The target is a lipocalin-like protein from Flavobacterium.

Target sequence: MKKITLNLIIILLLQSCNENKTIKYLKLNDNQTLKKGEWLSSTDSLAGISIRENKIAFFKKMVFNSEDICGFSIIDSIHKNDNSEKKIGMFLLVVKNKDTTKYKILKRSEKLLVIENKGTTETYKFWR

Starting nanobody, numbered sequentially rather than by an antibody scheme: EVQLVESGGGLVQAGGSLRLSCVASGIIDSDSWLAWYRQPPGNERDWVATIKGDRTEYADSVKGRFTVSRDNAKNTLYLQMNSLEPEDTATYYCWDHDNIIWGQGTLVTVSS

In silico complex, binder last:
């Protein structure tokens, strides 16, 4: 009786130790955007992305029409615990009507954009 | 506001030629990204030709017969259409990728 009761108390005390909880969430980055202009696919110089303000169009054969134009946003992946917030990744969110496509941004600079969706990686180089 | 106005459409016999014009109210330069589309009767609008910088591209159905060009001094996009076929019958539209605007269209009818 006493040994069992003491062991239960020890177990309960160990289980009551404080732990940092990490909350994961996505945050809109309204201060971030992509450089205005055309970005060409590294595998097809007639394909790419056109950026104008908050609009994006994926094109092929150097053409798109008004129906290809989507809204876009940059979003951050945030890990938060009791003491800090930490940005661990970025996504390109592409929105048309109510449909949303999320691309993971693997690399981004003034001249290079690498994105990934469903295991497929695309590389774009800024053209003009 | 930017506007695009097409002209030069009309009735032509098969094998004939037409030159379409698209006058922009804004400035056209070497960075302008312009295109021609056409909408055959009862069909959706199809891409025809594109010009941006020194690059031109054509739909397979018109390659070798149509030539897209621009005159920056006149703010005008052109489509030279040669060896016209009845299947080229459509309303032709100019499209500006930069200003996201369509022209009103010009009708081309090719009779057999």

All structures and binding effects here are computed predictions, and none is an experimental finding.

## Mutant 1: D31E and I100A

What verdict describes the predicted binding consequence of replacing the nanobody's residues with D31E and I100A?

Improvement. In CDR1, D31 forms a salt bridge with target R128, which the longer E31 does not hold here. In CDR3, I100 rests against target F64 and I69, while A100 only grazes I69. These losses do not explain the gain, and neither replacement can be credited alone. Both enter the template, the best design so far, from which each new mutant is made and against which it is judged.

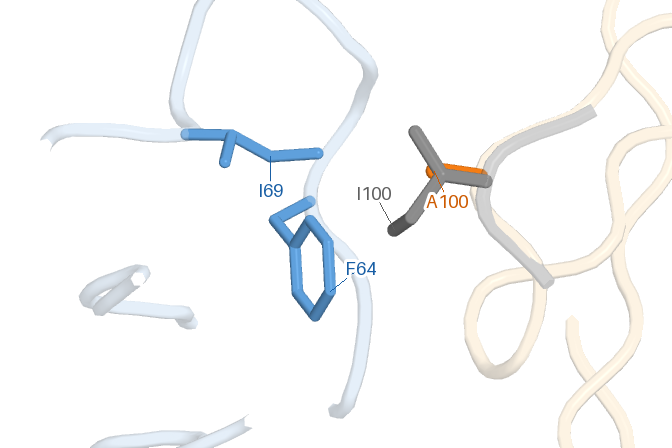
I100A beside target F64 and I69, with the old side chain gray, the new one orange and target residues blue. Dashes in these pictures mark polar contacts in a single prediction; the text goes by what most predictions agree on, which may be fewer bonds.

## Mutant 2: A35V

Does A35V improve the nanobody's predicted affinity for the target?

No, predicted affinity drops sharply. A35, in CDR1, has no lasting contact with the target, yet with valine the complex cannot be modelled reliably. Contacts offer no explanation, though the branched side chain may crowd its neighbours on the binding face. A35 stays.

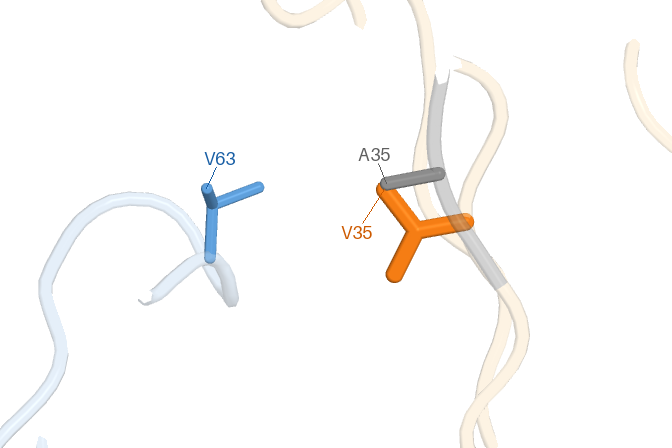
A35V with target V63.

## Mutant 3: A100Y

If the A100Y mutant were made, would it be expected to lose grip on the target?

No, its predicted grip tightens. Where alanine only brushes target I69, tyrosine lies against target R52, K55, F64 and I69. A broad ring with a polar tip probably suits this mixed patch, covering both the hydrophobic residues and the hydrocarbon stems of the basic ones. Y100 joins the template.

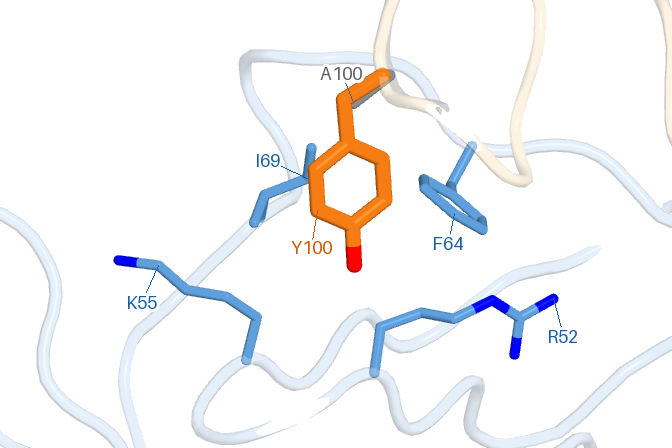
A100Y among target R52, K55, F64 and I69.

## Mutant 4: T50S and Y100E

What is the predicted effect of T50S with Y100E on binding?

Decline, and a steep one. In CDR2, serine trades threonine's packing against target M62 for a hydrogen bond to its backbone. E100 forms a salt bridge with target K55 and still touches I69, but leaves R52 and F64. Elsewhere, nanobody W33 parts from target S50, W95 parts from target I69, and Y37 loses its hydrogen bond to the target F64 backbone. The new polar contacts apparently cannot repay these losses, and neither replacement is kept.

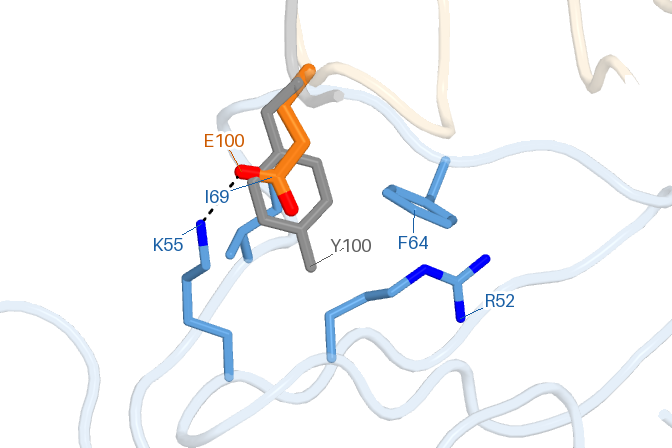
Y100E with target R52, K55, F64 and I69.

## Mutant 5: W33I

Is W33I predicted to raise affinity?

No, modelled affinity falls a long way. W33, in CDR1, spreads across target E38, S50, F59, M62 and F64 and hydrogen-bonds to the M62 backbone. With isoleucine, no dependable complex emerges. Hydrophobicity alone seems insufficient, since isoleucine has neither the broad ring nor its hydrogen-bond donor. The template keeps W33.

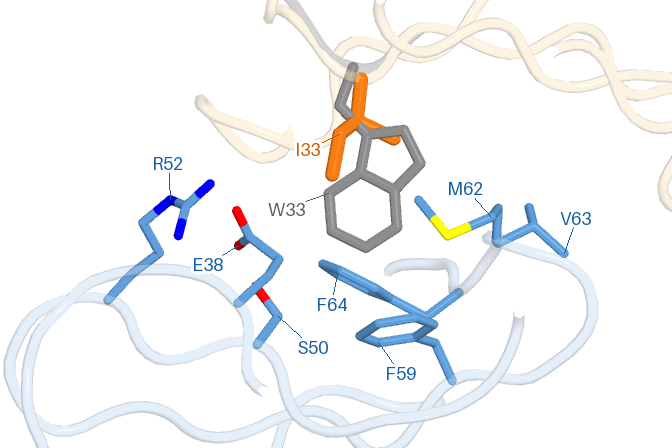
W33I laid onto the template's pose, near target E38, S50, F59, M62 and F64.

## Mutant 6: R55E

Would the R55E mutant lose its modelled grip?

Yes, the predicted grip loosens greatly. R55, in CDR2, hydrogen-bonds to the backbone of target S45 and leans on target W127, whereas E55 makes no persistent contact. Arginine can donate hydrogen bonds to a backbone carbonyl and lay its flat, positive end against an aromatic ring. The shorter, negative glutamate probably fills neither role, and R55 remains.

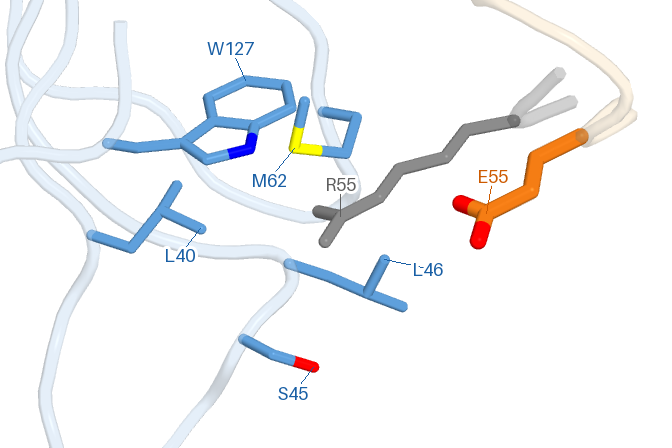
R55E with target L40, S45, L46, M62 and W127.

## Mutant 7: E57L and D98P

Which word sums up the computed binding consequence of E57L with D98P?

Decline, by a wide margin. In CDR2, E57 touches target L46, while L57 meets target M62 and W127 instead. In CDR3, proline gives up the salt bridge from D98 to target R52.

The nanobody also shifts. Its framework residues find new contacts, Y37 with the target M62 backbone and W47 with target L46 and M62. However, W33 loses target S50 and its hydrogen bond to M62, and E31 loses a salt bridge to target R128 that it makes in the current template. Either replacement could drive the shift, and both are dropped.

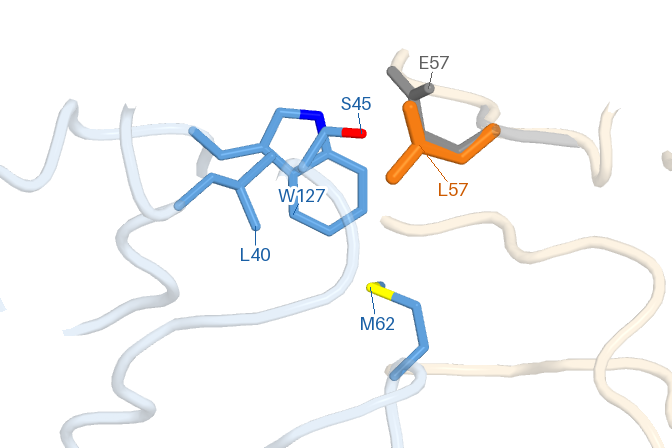
E57L with target L40, S45, M62 and W127, the old binder laid onto the new pose.

## Mutant 8: D98E and Y100E

Do D98E and Y100E together improve predicted affinity?

No, it drops heavily, and the model finds no convincing arrangement for the complex. In the template, D98 pairs with target R52 while Y100 covers the adjoining patch. Glutamate preserves the charge at 98 but lengthens its reach, and at 100 it puts a charge beside hydrophobic target F64 and I69. Either change may matter, and the template stands.

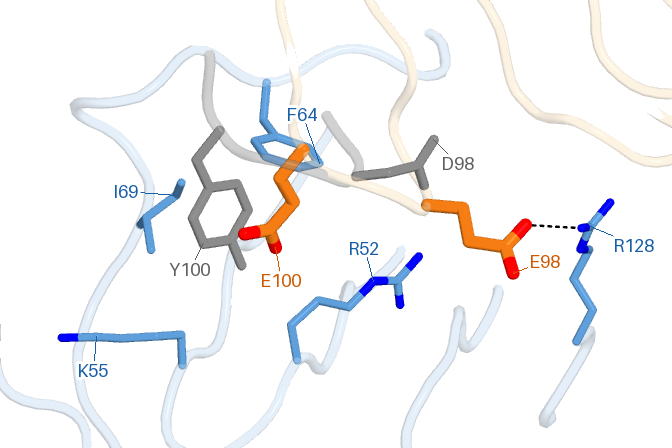
D98E and Y100E with target R52, K55, F64, I69 and R128.

## Mutant 9: D98S

If D98S were made alone, would the nanobody be expected to lose grip?

Yes, its predicted grip loosens. Aspartate's salt bridge to target R52 gives way to a glancing contact from the short, neutral serine. Because this replacement stands alone, it suggests that the charge pair contributes to binding, although the complex still forms in the model without it. D98 is retained.

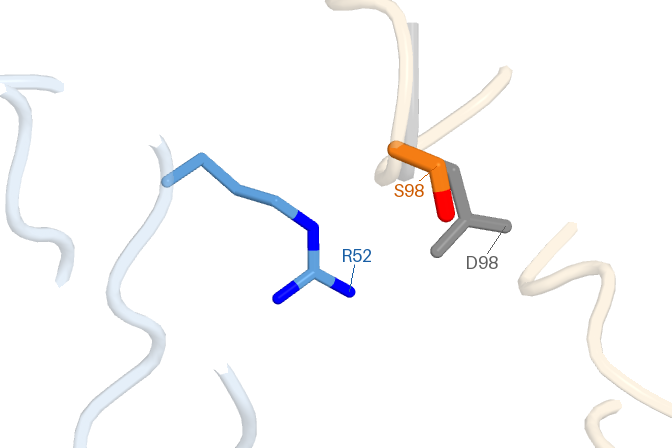
D98S beside target R52.

## Mutant 10: W33N

What verdict fits the predicted effect of W33N on binding?

Decline, a severe one, with no trustworthy placement of the nanobody. Asparagine can donate a hydrogen bond, as W33 does to the target M62 backbone, but is too small to span target F59, M62 and F64. Neither a smaller hydrophobic residue nor a smaller polar one substitutes, so the large ring itself probably matters. W33 stays.

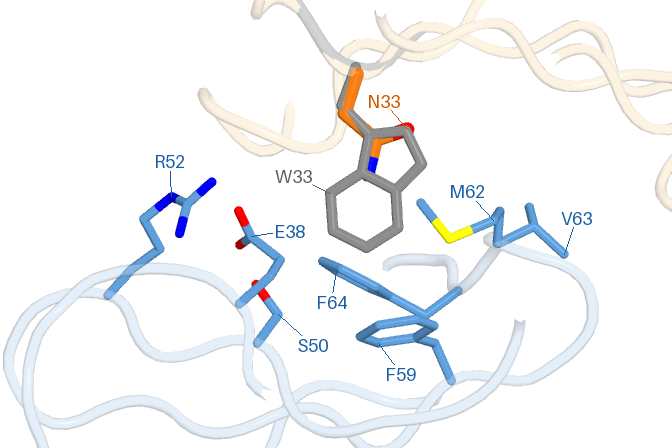
W33N laid onto the template's pose, near target E38, S50, F59, M62 and F64.

## Mutant 11: H97F

Does H97F increase computed affinity for the target?

No, computed affinity is much lower. Both rings at this CDR3 position sit against target V63 and F64, but only histidine hydrogen-bonds to the F64 backbone. Nanobody W95 also loses its hydrogen bond to that backbone, and Y37 separates from target V63 and N65. A ring without polar atoms seems to unsettle the network along this target loop, so H97 is kept.

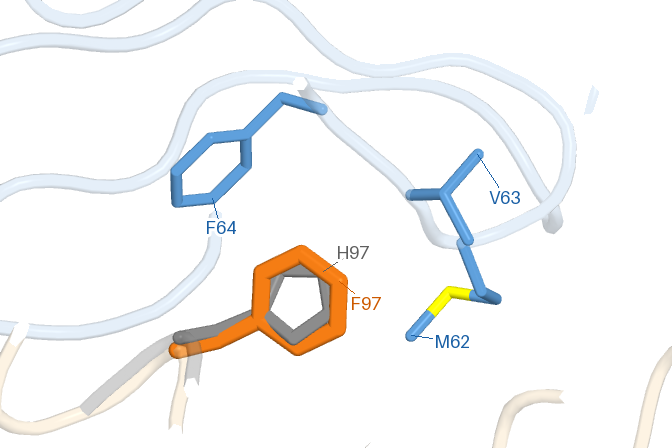
H97F with target M62, V63 and F64.

## Mutant 12: K52A

Would the K52A mutant lose grip in the prediction?

Yes, its modelled grip weakens. K52, in CDR2, forms a salt bridge with target E38 and lies along target M62 and W127. Alanine loses the bridge and scarcely reaches the other two. Nanobody W33 also leaves target S50, and R55 leaves target W127. A backbone hydrogen bond from E31 and a salt bridge from D98, both to target R128, apparently do not compensate. Position 52 seems to need length and positive charge, and A52 is not adopted.

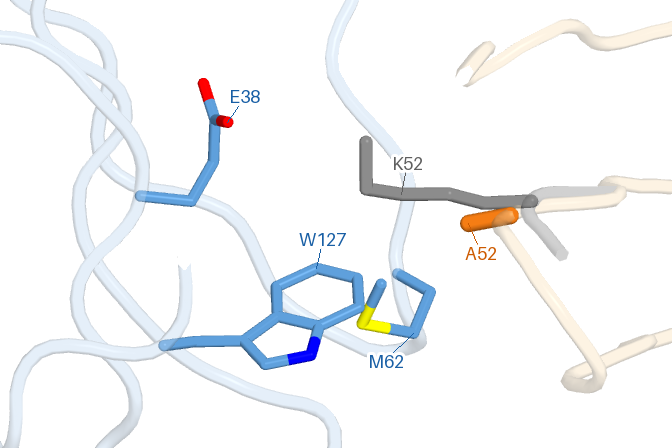
K52A with target E38, M62 and W127.

## Mutant 13: D98G and Y100V

How does predicted binding respond to D98G with Y100V?

Decline, a large one, leaving the binding mode unresolved. Glycine removes the side chain that pairs with target R52 and may make CDR3 more flexible. Valine is hydrophobic but cannot match tyrosine's reach across target R52, K55, F64 and I69. Their separate effects are unknown, and neither goes forward.

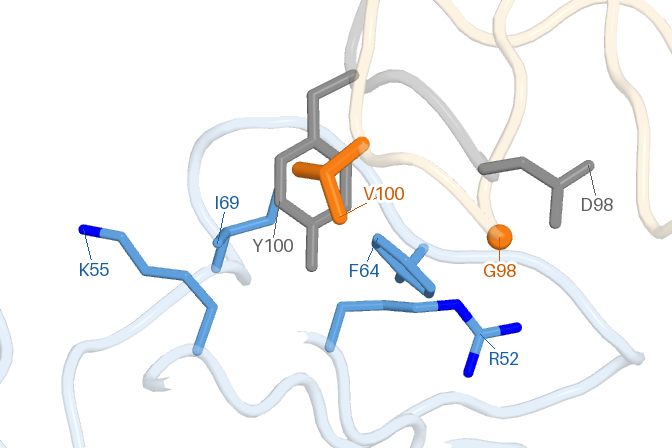
D98G and Y100V with target R52, K55, F64 and I69.

## Mutant 14: K52R

Does K52R improve the nanobody's predicted affinity?

Yes, predicted affinity improves. Arginine keeps lysine's salt bridge to target E38 and its contact with target W127, though it leaves target M62 and comes near the like charges of target R52 and R128. The contacts alone do not explain the gain, but arginine's flat guanidinium group may fit a carboxylate and an aromatic ring better than lysine's amine does. K52R enters the template.

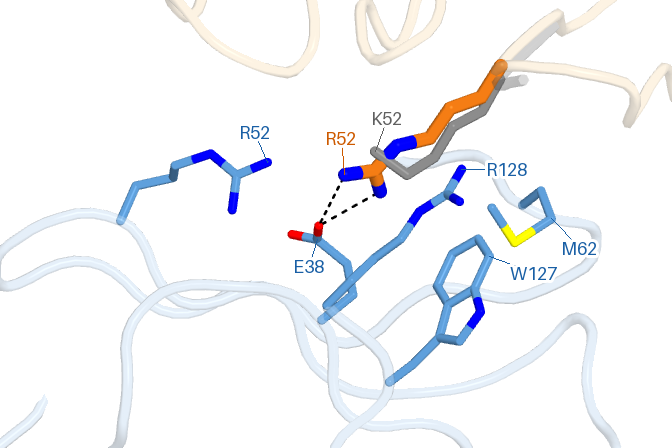
K52R among target E38, R52, M62, W127 and R128.

## Mutant 15: H97R and D98T

If H97R and D98T were made together, would the predicted grip loosen?

Yes, it loosens drastically, and no credible complex is modelled. Long, charged arginine displaces the compact ring that fits target V63 and F64 and bonds to the F64 backbone. Threonine cannot reproduce the salt bridge to target R52. CDR3 thus grows more positive near a basic patch, a plausible cost that cannot be pinned on one replacement. Both are set aside.

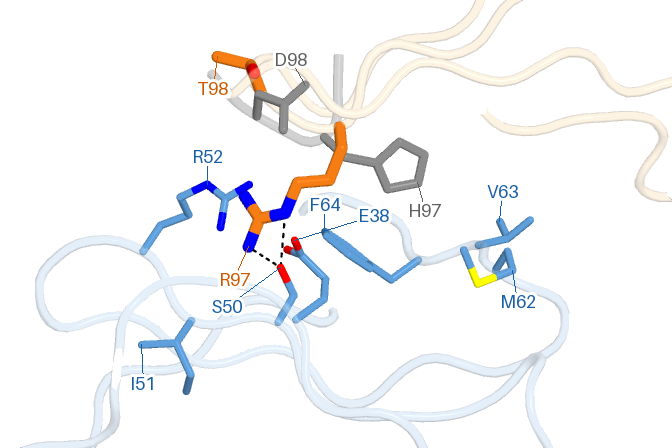
H97R and D98T with target E38, S50, R52, M62, V63 and F64.

## Mutant 16: D98S and Y100R

What word describes the modelled binding consequence of D98S with Y100R?

Decline, again large, with the nanobody's position left uncertain. Serine removes the negative partner of target R52, and arginine brings a positive charge to where Y100 meets target R52 and K55. D98S alone costs less in mutant 9, which suggests added harm from R100, although that comparison uses an earlier template. Neither replacement is kept.

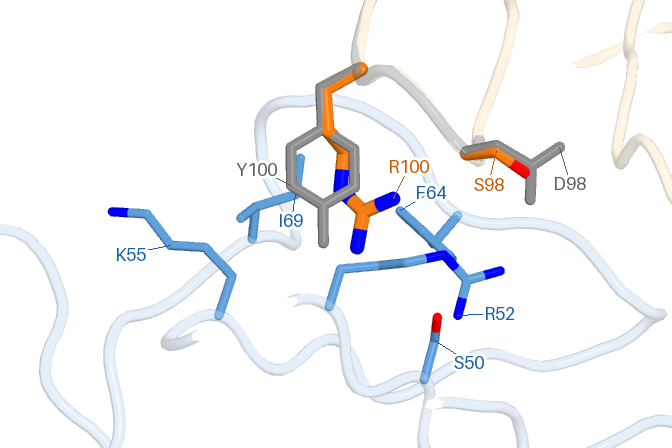
D98S and Y100R laid onto the template's pose, with target S50, R52, K55, F64 and I69.

## Mutant 17: R52T and R55K

Are R52T and R55K together expected to improve affinity?

No, expected affinity drops. T52 loses the salt bridge to target E38 and only skims target M62, W127 and R128. K55 keeps the positive charge but holds neither the target S45 backbone nor W127. Nanobody E31 gains a backbone hydrogen bond to target R128, but W33 leaves target S50, and D98 approaches the like charge of target E38. Charge alone seems not to preserve the contacts at 55, though the two effects cannot be separated. Both arginines stay.

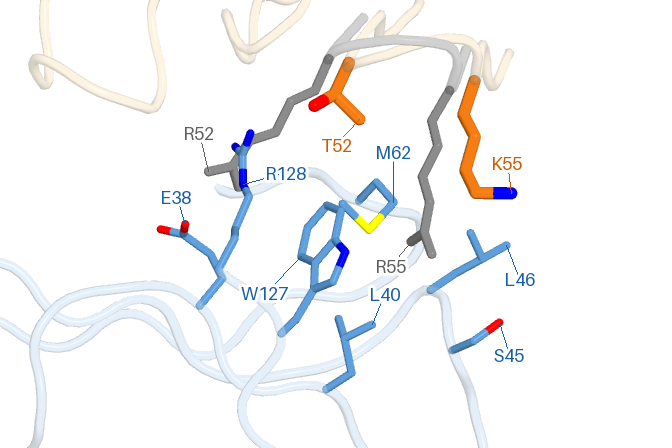
R52T and R55K with target E38, S45, M62, W127 and R128.

## Mutant 18: Y100D

Would the Y100D mutant be expected to lose grip on the target?

Yes, its predicted grip is far looser, and the model cannot settle on a complex. Aspartate might seem a match for target R52 and K55, but it gives up the ring that also covers target F64 and I69. Since an earlier template tolerates alanine here, small size is probably not the whole cause, and placing a charge against hydrophobic residues may add a penalty. Y100 remains.

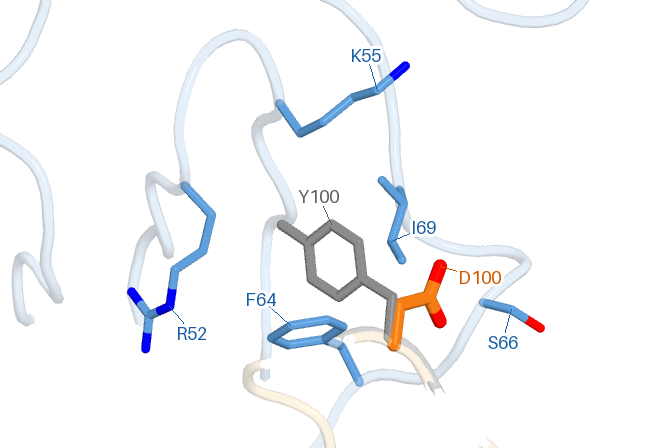
Y100D laid onto the template's pose, with target R52, K55, F64, S66 and I69.

## Mutant 19: T50K

Which verdict captures the predicted binding consequence of T50K?

Decline, and a deep one. Compact T50 nestles against target M62, whereas the lysine mutant yields no reliable bound structure. A long, charged side chain probably fits poorly against this methionine, and target K61 nearby may repel it. T50 is retained.

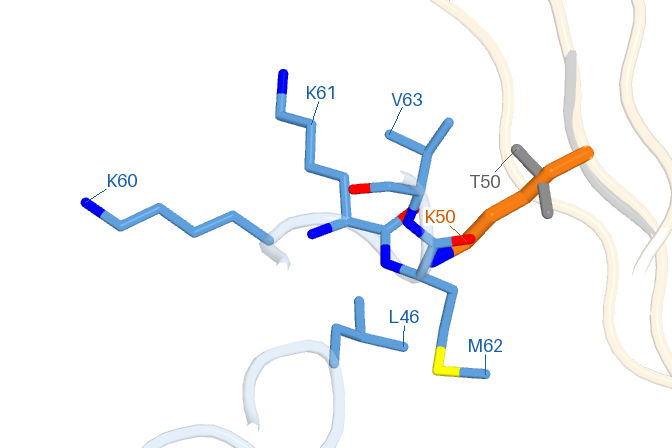
T50K laid onto the template's pose, with target L46, K60, K61, M62 and V63.

## What the predictions favor

The best design is mutant 14, which carries D31E, K52R and I100Y relative to the start. It is predicted to bind far better than the starting nanobody, with moderate confidence in the modelled interface.

Final sequence: EVQLVESGGGLVQAGGSLRLSCVASGIIDSESWLAWYRQPPGNERDWVATIRGDRTEYADSVKGRFTVSRDNAKNTLYLQMNSLEPEDTATYYCWDHDNYIWGQGTLVTVSS

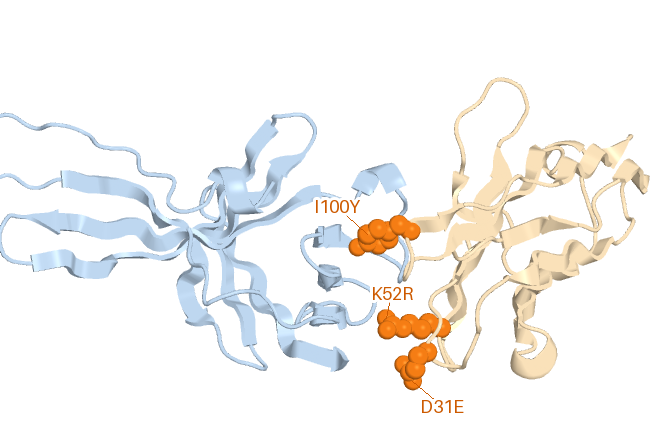
The whole final complex, with the target pale blue, the nanobody pale orange and the side chains that differ from the start as orange spheres.

The predictions favor a binder that grips the target loop from K61 to N65 with rings that also make hydrogen bonds. Nanobody W33 bonds to the M62 backbone, while Y37, W95 and H97 bond to the F64 backbone. Framework W47 and W102 add contacts, although they, Y37 and W95 are never varied here. Small residues, A35 and T50, are preferred to the larger ones tried.

Around this core, the models favor arginine at nanobody position 52 for target E38 and W127, arginine at 55 for target S45 and W127, and aspartate at 98 for target R52. Tyrosine at 100 suits the mixed surface of target R52, K55, F64 and I69. E31 reaches target R128 in the final model, but its own benefit is not established.

The predictions argue against shrinking W33, removing the polar atoms of H97, stripping the charge from 52 or 98, reversing it at 55, and putting a charged side chain at 50 or 100.